An arginine on one of the target's helices stood out at this site, with a glutamate one turn away and leucine, methionine and phenylalanine side chains nearby. The target was 2-amino-4-hydroxy-6-hydroxymethyldihydropteridine pyrophosphokinase from a Deltaproteobacteria bacterium, and the binder was a 117-residue nanobody. All structures and effects on binding described here were computed, and none was measured.

Target sequence: MVHEVVIGLGSNIRPETHLELAVKELESRFSVSRRSSWSRTEPVGITDQPDFFNGAVLLKTNLEQNALKRMLREIEDQMGRDRSLPKSGPRVIDLDILIWNREVVDEDYYERDFLRKGVAEILPDFEAN

Starting nanobody: QVQLVESGGGLVQAGDSLRLSCAASGRTDGIYTMGWFRQAPGKERERVASIFVSDGATDYADSVKGRFTISRDNAKRTLYLQMNTLKPEDTAVYYCAAHEFPLLSYWGQGTQVTVSS

The two are predicted to dock like this:
């Protein structure tokens, strides 16, 4: 079965460079059909750090959700994500599954305007409820 | 550096099967994804199938799902594409690819597959 998936991307360490690299790494592995613009947002939690840039891509895959999560984690690790740092601190790259077959699977979608904005750019008719 | 050599292409009839092989040589540590791509005349190259080295997970284009199977033999350093129930629209040059972070891709020269009706 082919799944339609929205991946959220975020970075606040040289974010334009790292976000573009992450999109290209996703494109090398998956059929990516759409991408959003980047949004600049203030950091949450630890506020003494650079602003984040965030966006989203739409891809298709026959991987199951857990297998896709593992592949996203591999890309994050390859890009040098240091998981020993505080979760709310600076990050080279975040890659998260937001929408799975038109169902929200990351509750941050409901809490973060920038995630909803990115999704709206690539799925303009999407409604969570 | 990685060198990739495809083989197994040819002329077949619609409904036939064909198996492509891709021999990998050189330094393959660091390759995390291998796959098959194809390009028909006048069209863009498209992904057909991928296999992830770390856990063997596979991913397929919609147009070939259920008909094609990608597999890899680590001992022989060979990637395979089993193509069943071939259709005229599968006619293309098929390329083997290997990917290494960051954005490094290695390609074979390609092998022609022609499916007549």
């Amino acid at each position: 079965m082919v799944h339609e998936v929205v991946i959220g991307l975020g970075s606040n360490i040289r974010p334009e460079t790292h976000l573009e690299l992450a999109v290209k790494e996703l494109e090398s592995r998956f059929s990516v059909s759409r991408r959003s613009s980047w949004s600049r947002t203030e950091p949450v939690g630890i506020t003494d750090q650079p602003d984040f840039f965030n966006g989203a891509v739409l891809l298709k895959t026959n991987l199951e959700q857990n297998a896709l999560k593992r592949m996203l984690r591999e890309i994050e690790d390859q890009m040098g994500r240091d998981r020993s740092l505080p979760k709310s601190g600076p990050r080279v790259i975040d890659l998260d599954i937001l929408i799975w077959n038109r169902e929200v699977v990351d509750e941050d979608y409901y809490e973060r305007d920038f995630l909803r904005k990115g999704v709206a750019e690539i799925l303009p008719d999407f409604e969570a409820n | 550096q990685v060198q990739l050599v495809e083989s197994g292409g040819g002329l077949v009839q619609a409904g036939d099967s064909l198996r492509l092989s891709c021999a990998a040589s050189g330094r393959t540590d660091g390759i995390y994804t291998m796959g098959w791509f194809r390009q028909a005349p006048g069209k863009e190259r498209e992904r057909v199938a991928s296999i992830f080295v770390s856990d063997g997970a596979t991913d397929y284009a919609d147009s070939v799902k259920g008909r094609f199977t990608i597999s890899r033999d680590n001992a022989k350093r060979t990637l395979y594409l089993q193509m069943n129930t071939l259709k005229p629209e599968d006619t293309a040059v098929y390329y083997c690819a290997a990917h290494e972070f960051p954005l490094l891709s290695y390609w074979g020269q390609g092998t022609q597959v022609t499916v007549s009706s």

Residues were numbered sequentially along each chain, not by an antibody scheme. In the starting model, the binder's Tyr32 in CDR1 met that arginine, target Arg29. CDR2 reached the target from Thr61 to Glu74, while CDR3 lay against target Leu21 and Glu25. Each step made one change to the best binder so far, called the reference.

## Step 1: Position 103

Changing leucine 103 to valine lowered predicted affinity sharply. This CDR3 leucine had rested against target Leu21, Lys24 and Glu25, with its backbone hydrogen-bonded to Glu25. The variant had no reliable binding position, perhaps because the shorter, beta-branched valine could not cover that helical surface.

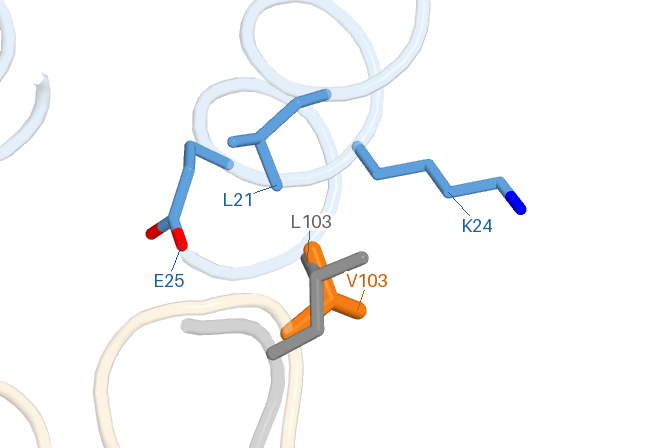
Leucine 103 to valine, with the old side chain gray, the new one orange, and target Leu21, Lys24 and Glu25 blue. Here and below, any dashes link polar atoms that lie close in one sampled model; the discussion ignores those that don't recur across predictions.

## Step 2: Position 103

With leucine 103 changed to tryptophan, predicted affinity also fell steeply. The binder could not be placed with confidence, which suggested that hydrophobicity was not enough and that the double ring fitted poorly where leucine had lain.

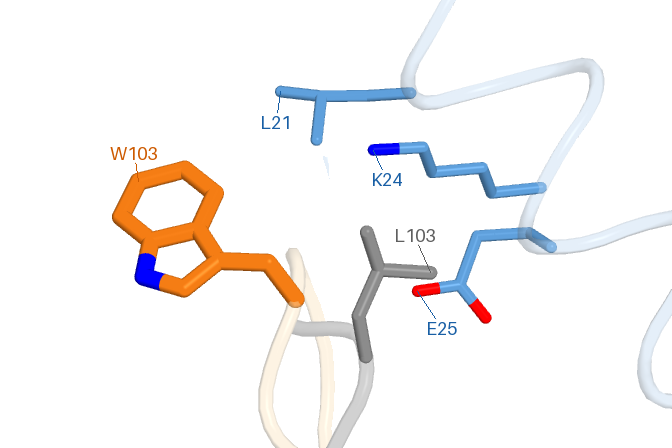
Leucine 103 to tryptophan, beside target Leu21, Lys24 and Glu25.

## Step 3: Position 32

Changing tyrosine 32 to aspartate increased predicted affinity, and this design became the reference. Tyrosine had leaned on target Arg29 and hydrogen-bonded to it and to Glu25. Aspartate instead formed a salt bridge with Arg29, and this pairing of opposite charges probably explained the gain.

Neighboring contacts shifted too. Binder Thr33 and Phe101 settled against Arg29, and Ser50 hydrogen-bonded to its backbone. Meanwhile Phe101 left target Leu21 and Met79, and binder Ser54 lost its hydrogen bond to target Glu74.

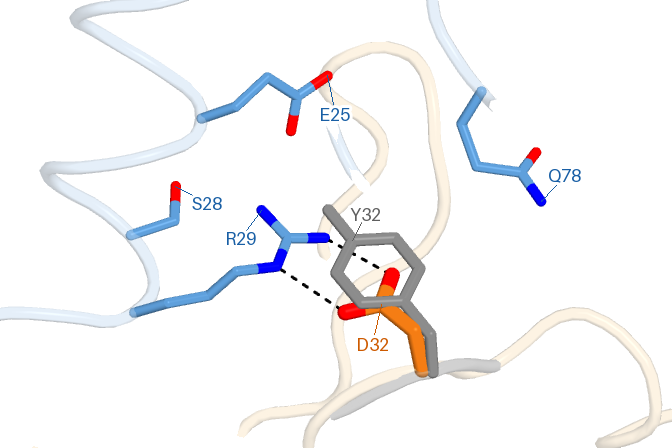
Tyrosine 32 to aspartate, among target Glu25, Ser28, Arg29 and Gln78.

## Step 4: Position 103

Changing leucine 103 to phenylalanine left predicted affinity about the same, so leucine stayed. The ring kept the contacts with target Leu21 and Glu25 and exchanged Lys24 for Met79. Nearby CDR3 residues gained packing, while framework Tyr60 and Lys65 let go of target Asn62, so gains and losses may have cancelled.

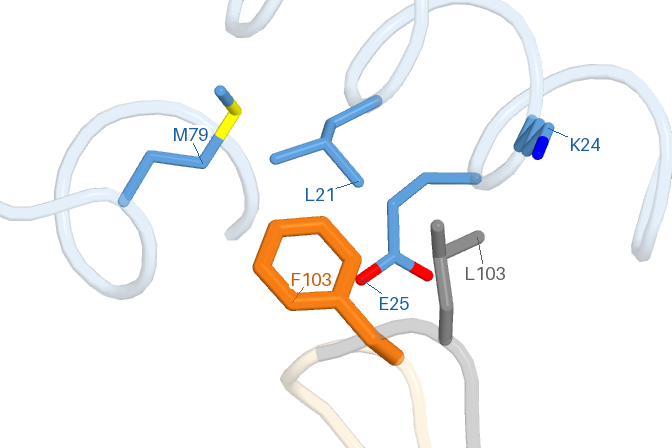
Leucine 103 to phenylalanine, with target Leu21, Lys24, Glu25 and Met79.

## Step 5: Position 58

Predicted affinity decreased when threonine 58 was changed to proline. This CDR2 threonine had only grazed target Asn62 and Leu63. Proline still brushed Asn62, but binder Lys65 lost its contact with that residue. Proline's constrained backbone may have disturbed the adjoining stretch of the binder.

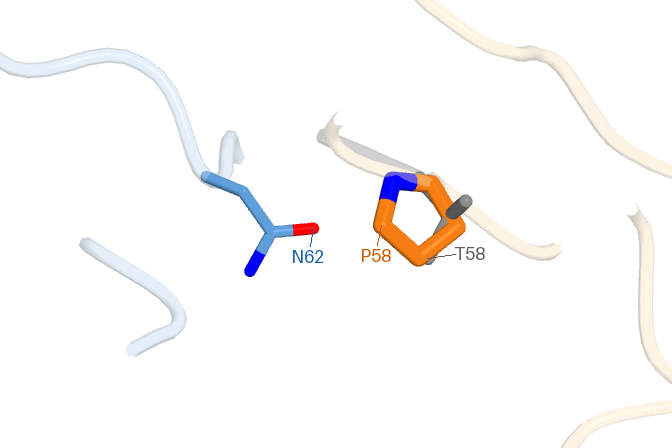
Threonine 58 to proline near target Asn62, with the old binder laid onto the new pose.

## Step 6: Position 32

Changing aspartate 32 to leucine made predicted affinity much lower, and no dependable complex emerged. Leucine resembled aspartate in its branching but offered no charge to target Arg29, pointing to the lost salt bridge as a likely cause.

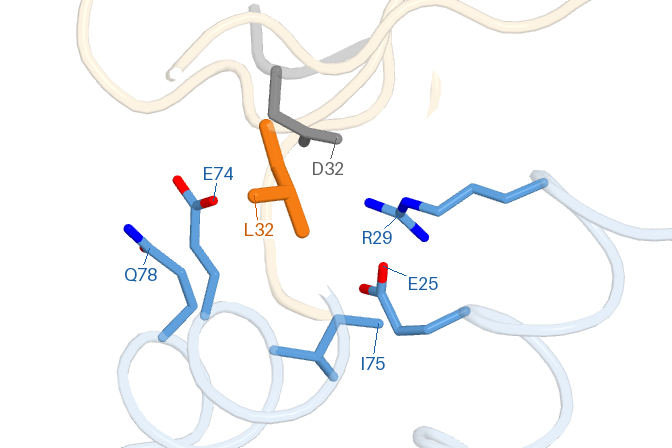
Aspartate 32 to leucine, near target Glu25, Arg29 and Gln78.

## Step 7: Position 32

A large fall in predicted affinity followed the change of aspartate 32 to tryptophan. An aromatic ring could in principle stack on target Arg29, but the variant found no convincing placement. Bulk apparently did not substitute for charge.

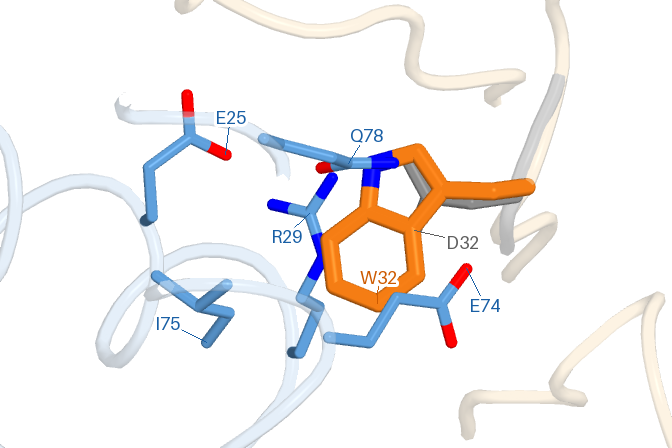
Aspartate 32 to tryptophan, near target Glu25, Arg29 and Gln78.

## Step 8: Position 50

Changing serine 50 to arginine decreased predicted affinity greatly. The small CDR2 serine had hydrogen-bonded to the backbone of target Arg29, whereas the variant's position was uncertain. A long, positive side chain there may have crowded the interface and repelled the target's arginine.

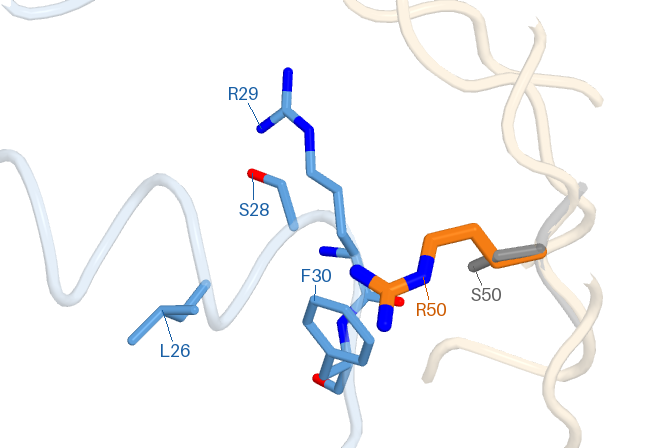
Serine 50 to arginine, laid onto the earlier pose beside target Ser28, Arg29 and Phe30.

## Step 9: Position 55

When aspartate 55 was changed to glycine, predicted affinity rose sharply. The new reference carried both Asp32 and Gly55. The CDR2 aspartate had formed a salt bridge with target Arg70, while glycine made no lasting target contact.

Elsewhere, binder Asp32 gained a hydrogen bond to target Gln78, Phe101 returned to target Leu21, and Arg47 traded a hydrogen bond with target Ser31 for one with the Ser28 backbone. Binder Ser50 and Phe52 lost their contacts with target Arg29. These exchanges did not clearly explain so large a gain. Glycine's backbone freedom may have eased the CDR2 turn enough to outweigh the salt bridge.

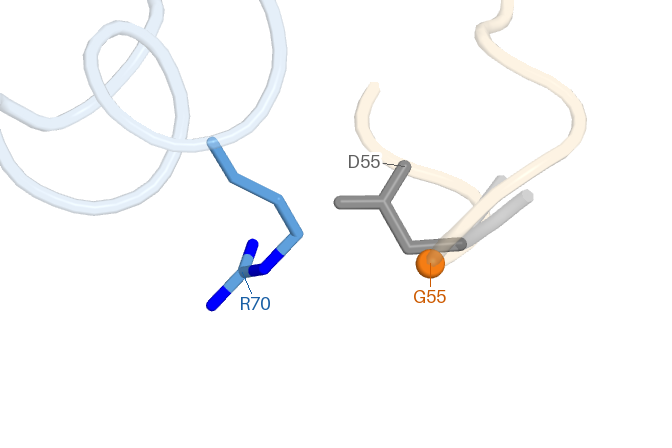
Aspartate 55 to glycine, opposite target Arg70.

## Step 10: Position 59

Predicted affinity was far lower after aspartate 59 was changed to threonine. This CDR2 aspartate had nestled against a target loop, hydrogen-bonding to Thr61 and the backbone of Asn62. The variant gave no trustworthy arrangement, possibly because a hydroxyl could not reproduce the carboxylate's reach and geometry.

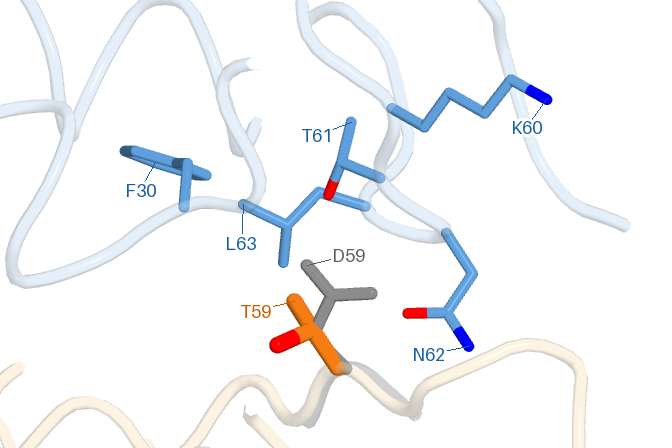
Aspartate 59 to threonine, by target Lys60, Thr61, Asn62 and Leu63.

## Step 11: Position 59

Changing aspartate 59 to serine likewise caused a steep decrease in predicted affinity, leaving the binding position unresolved. Since serine was small and unbranched, loss of the carboxylate seemed a better explanation for both results than crowding.

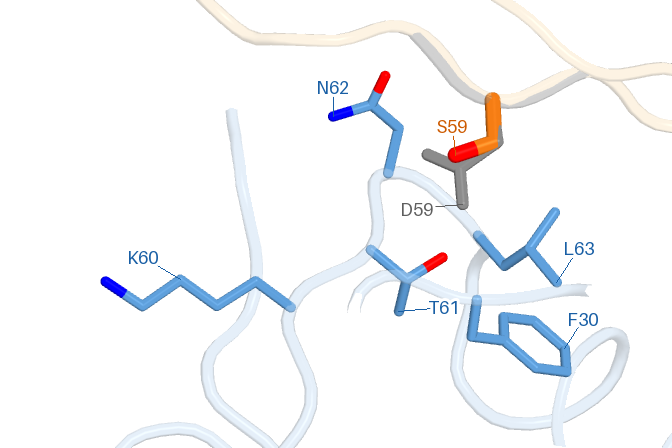
Aspartate 59 to serine, laid onto the earlier pose by target Thr61 and Asn62.

## Step 12: Position 32

With aspartate 32 changed to lysine, predicted affinity fell a long way. Aspartate had engaged both target Arg29 and Gln78, and the variant could not be reliably positioned. Reversing the charge presumably turned attraction to the arginine into repulsion.

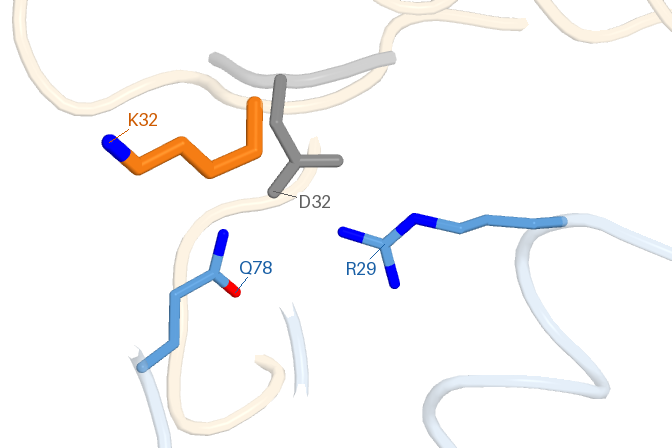
Aspartate 32 to lysine, with target Arg29 and Gln78.

## Step 13: Position 100

Changing glutamate 100 to proline gave much lower predicted affinity and no credible complex. The glutamate's faint contact with target Arg29 hardly explained this. Proline may have distorted the CDR3 backbone that presented Phe101 and Leu103, though the lost negative charge could also have mattered.

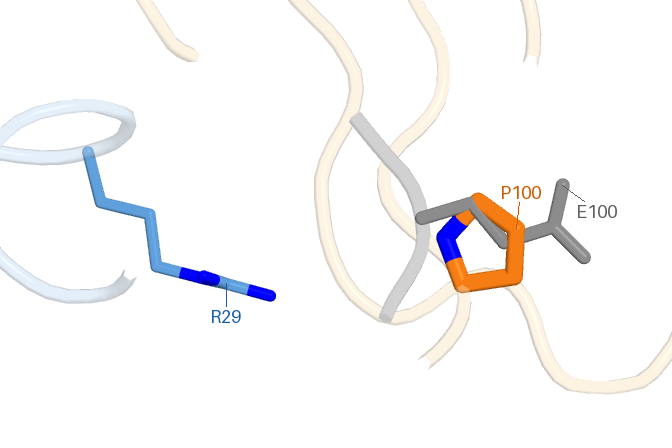
Glutamate 100 to proline, near target Arg29.

## Step 14: Position 103

Predicted affinity decreased sharply on changing leucine 103 to tyrosine. Like phenylalanine, tyrosine touched target Leu21, Glu25 and Met79, kept the backbone hydrogen bond and left Lys24. Binder Asp32 lost target Gln78 and Phe101 lost target Leu21, although the framework gained contacts with target Lys60 and Val2.

The added hydroxyl may have suited this partly nonpolar patch poorly. However, phenylalanine had been tested on an earlier reference, so the comparison did not isolate that group.

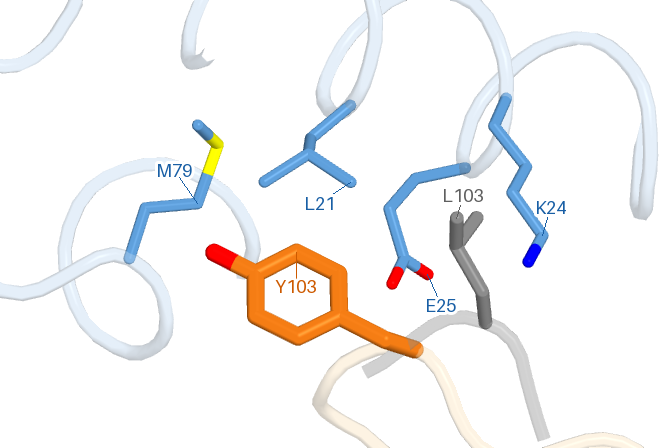
Leucine 103 to tyrosine, with target Leu21, Lys24, Glu25 and Met79.

## Step 15: Position 58

Changing threonine 58 to alanine left predicted affinity essentially unchanged, and the reference kept threonine. Both residues merely skimmed target Asn62 and Leu63. This supported the idea that proline's cost had come from its backbone more than from removing the threonine side chain.

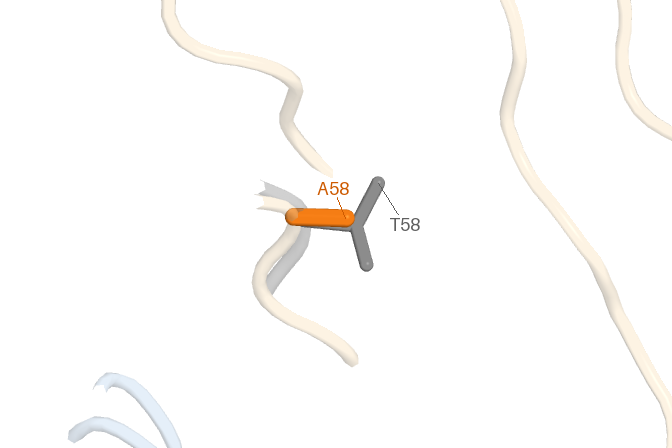
Threonine 58 to alanine, with no target residue close enough to be drawn.

## Step 16: Position 54

Predicted affinity held roughly steady when serine 54 was changed to threonine, so serine was retained. In the reference, this CDR2 serine was again hydrogen-bonded to target Glu74. Threonine rested against the glutamate instead, apparently an even trade.

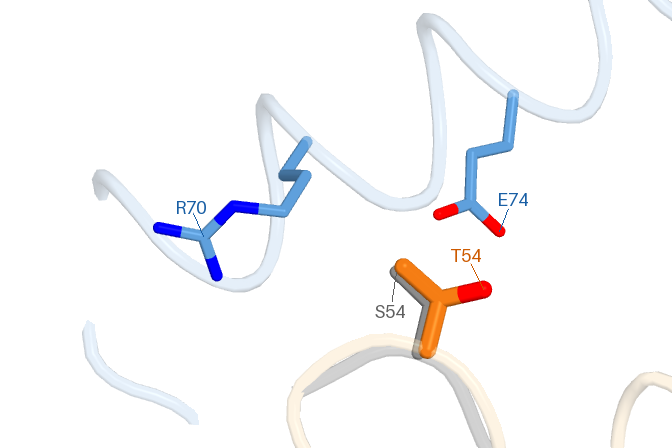
Serine 54 to threonine, beside target Arg70 and Glu74.

## Step 17: Position 32

Changing aspartate 32 back to tyrosine made predicted affinity far lower. The carboxylate that had met target Arg29 and Gln78 was gone, and the binder lacked a well-defined placement. Tyrosine had supported one in the starting design, so the benefit of Gly55 may have depended on Asp32.

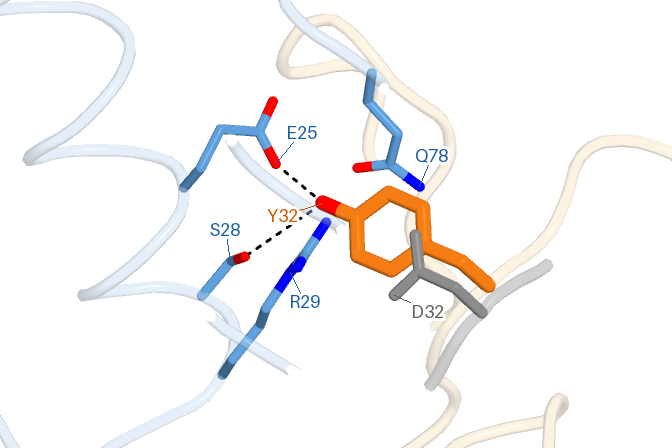
Aspartate 32 to tyrosine, among target Glu25, Ser28, Arg29 and Gln78.

## Step 18: Position 59

After aspartate 59 was changed to lysine, predicted affinity fell heavily and the complex could not be modelled reliably. Lysine could not accept hydrogen bonds from target Thr61 and Asn62, and its charge may have been unfavorable near target Lys60.

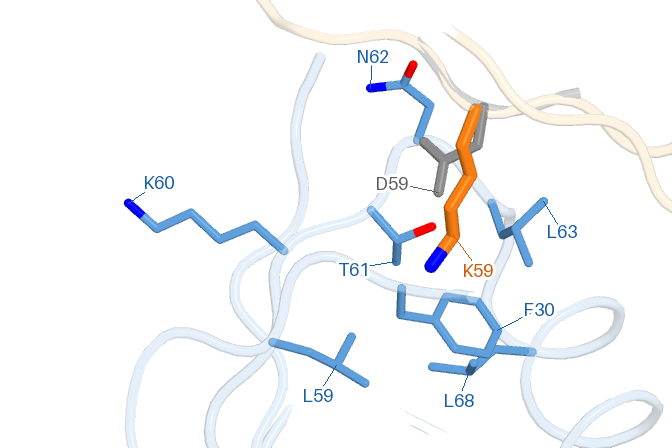
Aspartate 59 to lysine, laid onto the earlier pose by target Lys60, Thr61 and Asn62.

## The resulting design

The best design carried two changes, tyrosine 32 to aspartate and aspartate 55 to glycine. Its predicted affinity was far higher than that of the starting nanobody, and its interface was modelled with moderate confidence.

Final nanobody: QVQLVESGGGLVQAGDSLRLSCAASGRTDGIDTMGWFRQAPGKERERVASIFVSGGATDYADSVKGRFTISRDNAKRTLYLQMNTLKPEDTAVYYCAAHEFPLLSYWGQGTQVTVSS

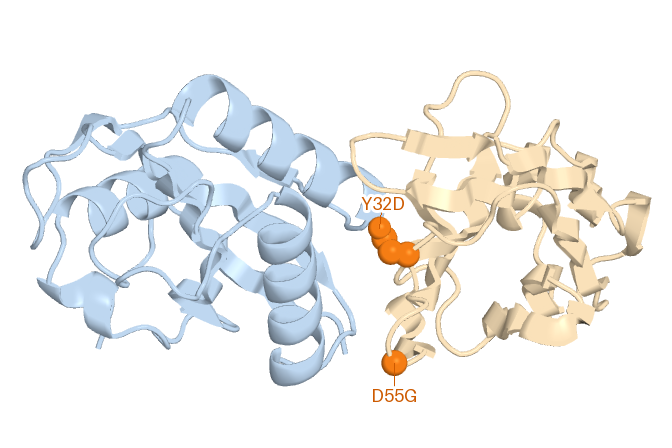
The whole final complex, with the target pale blue, the binder pale orange and the side chains that differ from the start as orange spheres.

## What the predictions favored

The predictions favored two aspartates on the binder: Asp32, facing target Arg29 and Gln78, and Asp59, holding the target loop at Thr61 and Asn62. Every replacement of either was costly. At binder position 103, they favored a moderately sized hydrophobic side chain against target Leu21 and Glu25, with phenylalanine matching leucine in the one background tested. At position 55, glycine was preferred even over a salt-bridging aspartate.

Binder Phe52 and Phe101 supplied further nonpolar packing, and Arg47 and His99 hydrogen-bonded to the target backbone, although none of these was varied. Threonine at 54 and alanine at 58 were tolerated without benefit. The choices to avoid, by these predictions, were valine, tryptophan or tyrosine at 103, the positive side chains tried at 32, 50 and 59, and proline at 58 or 100, even though the original residues at those two positions scarcely met the target.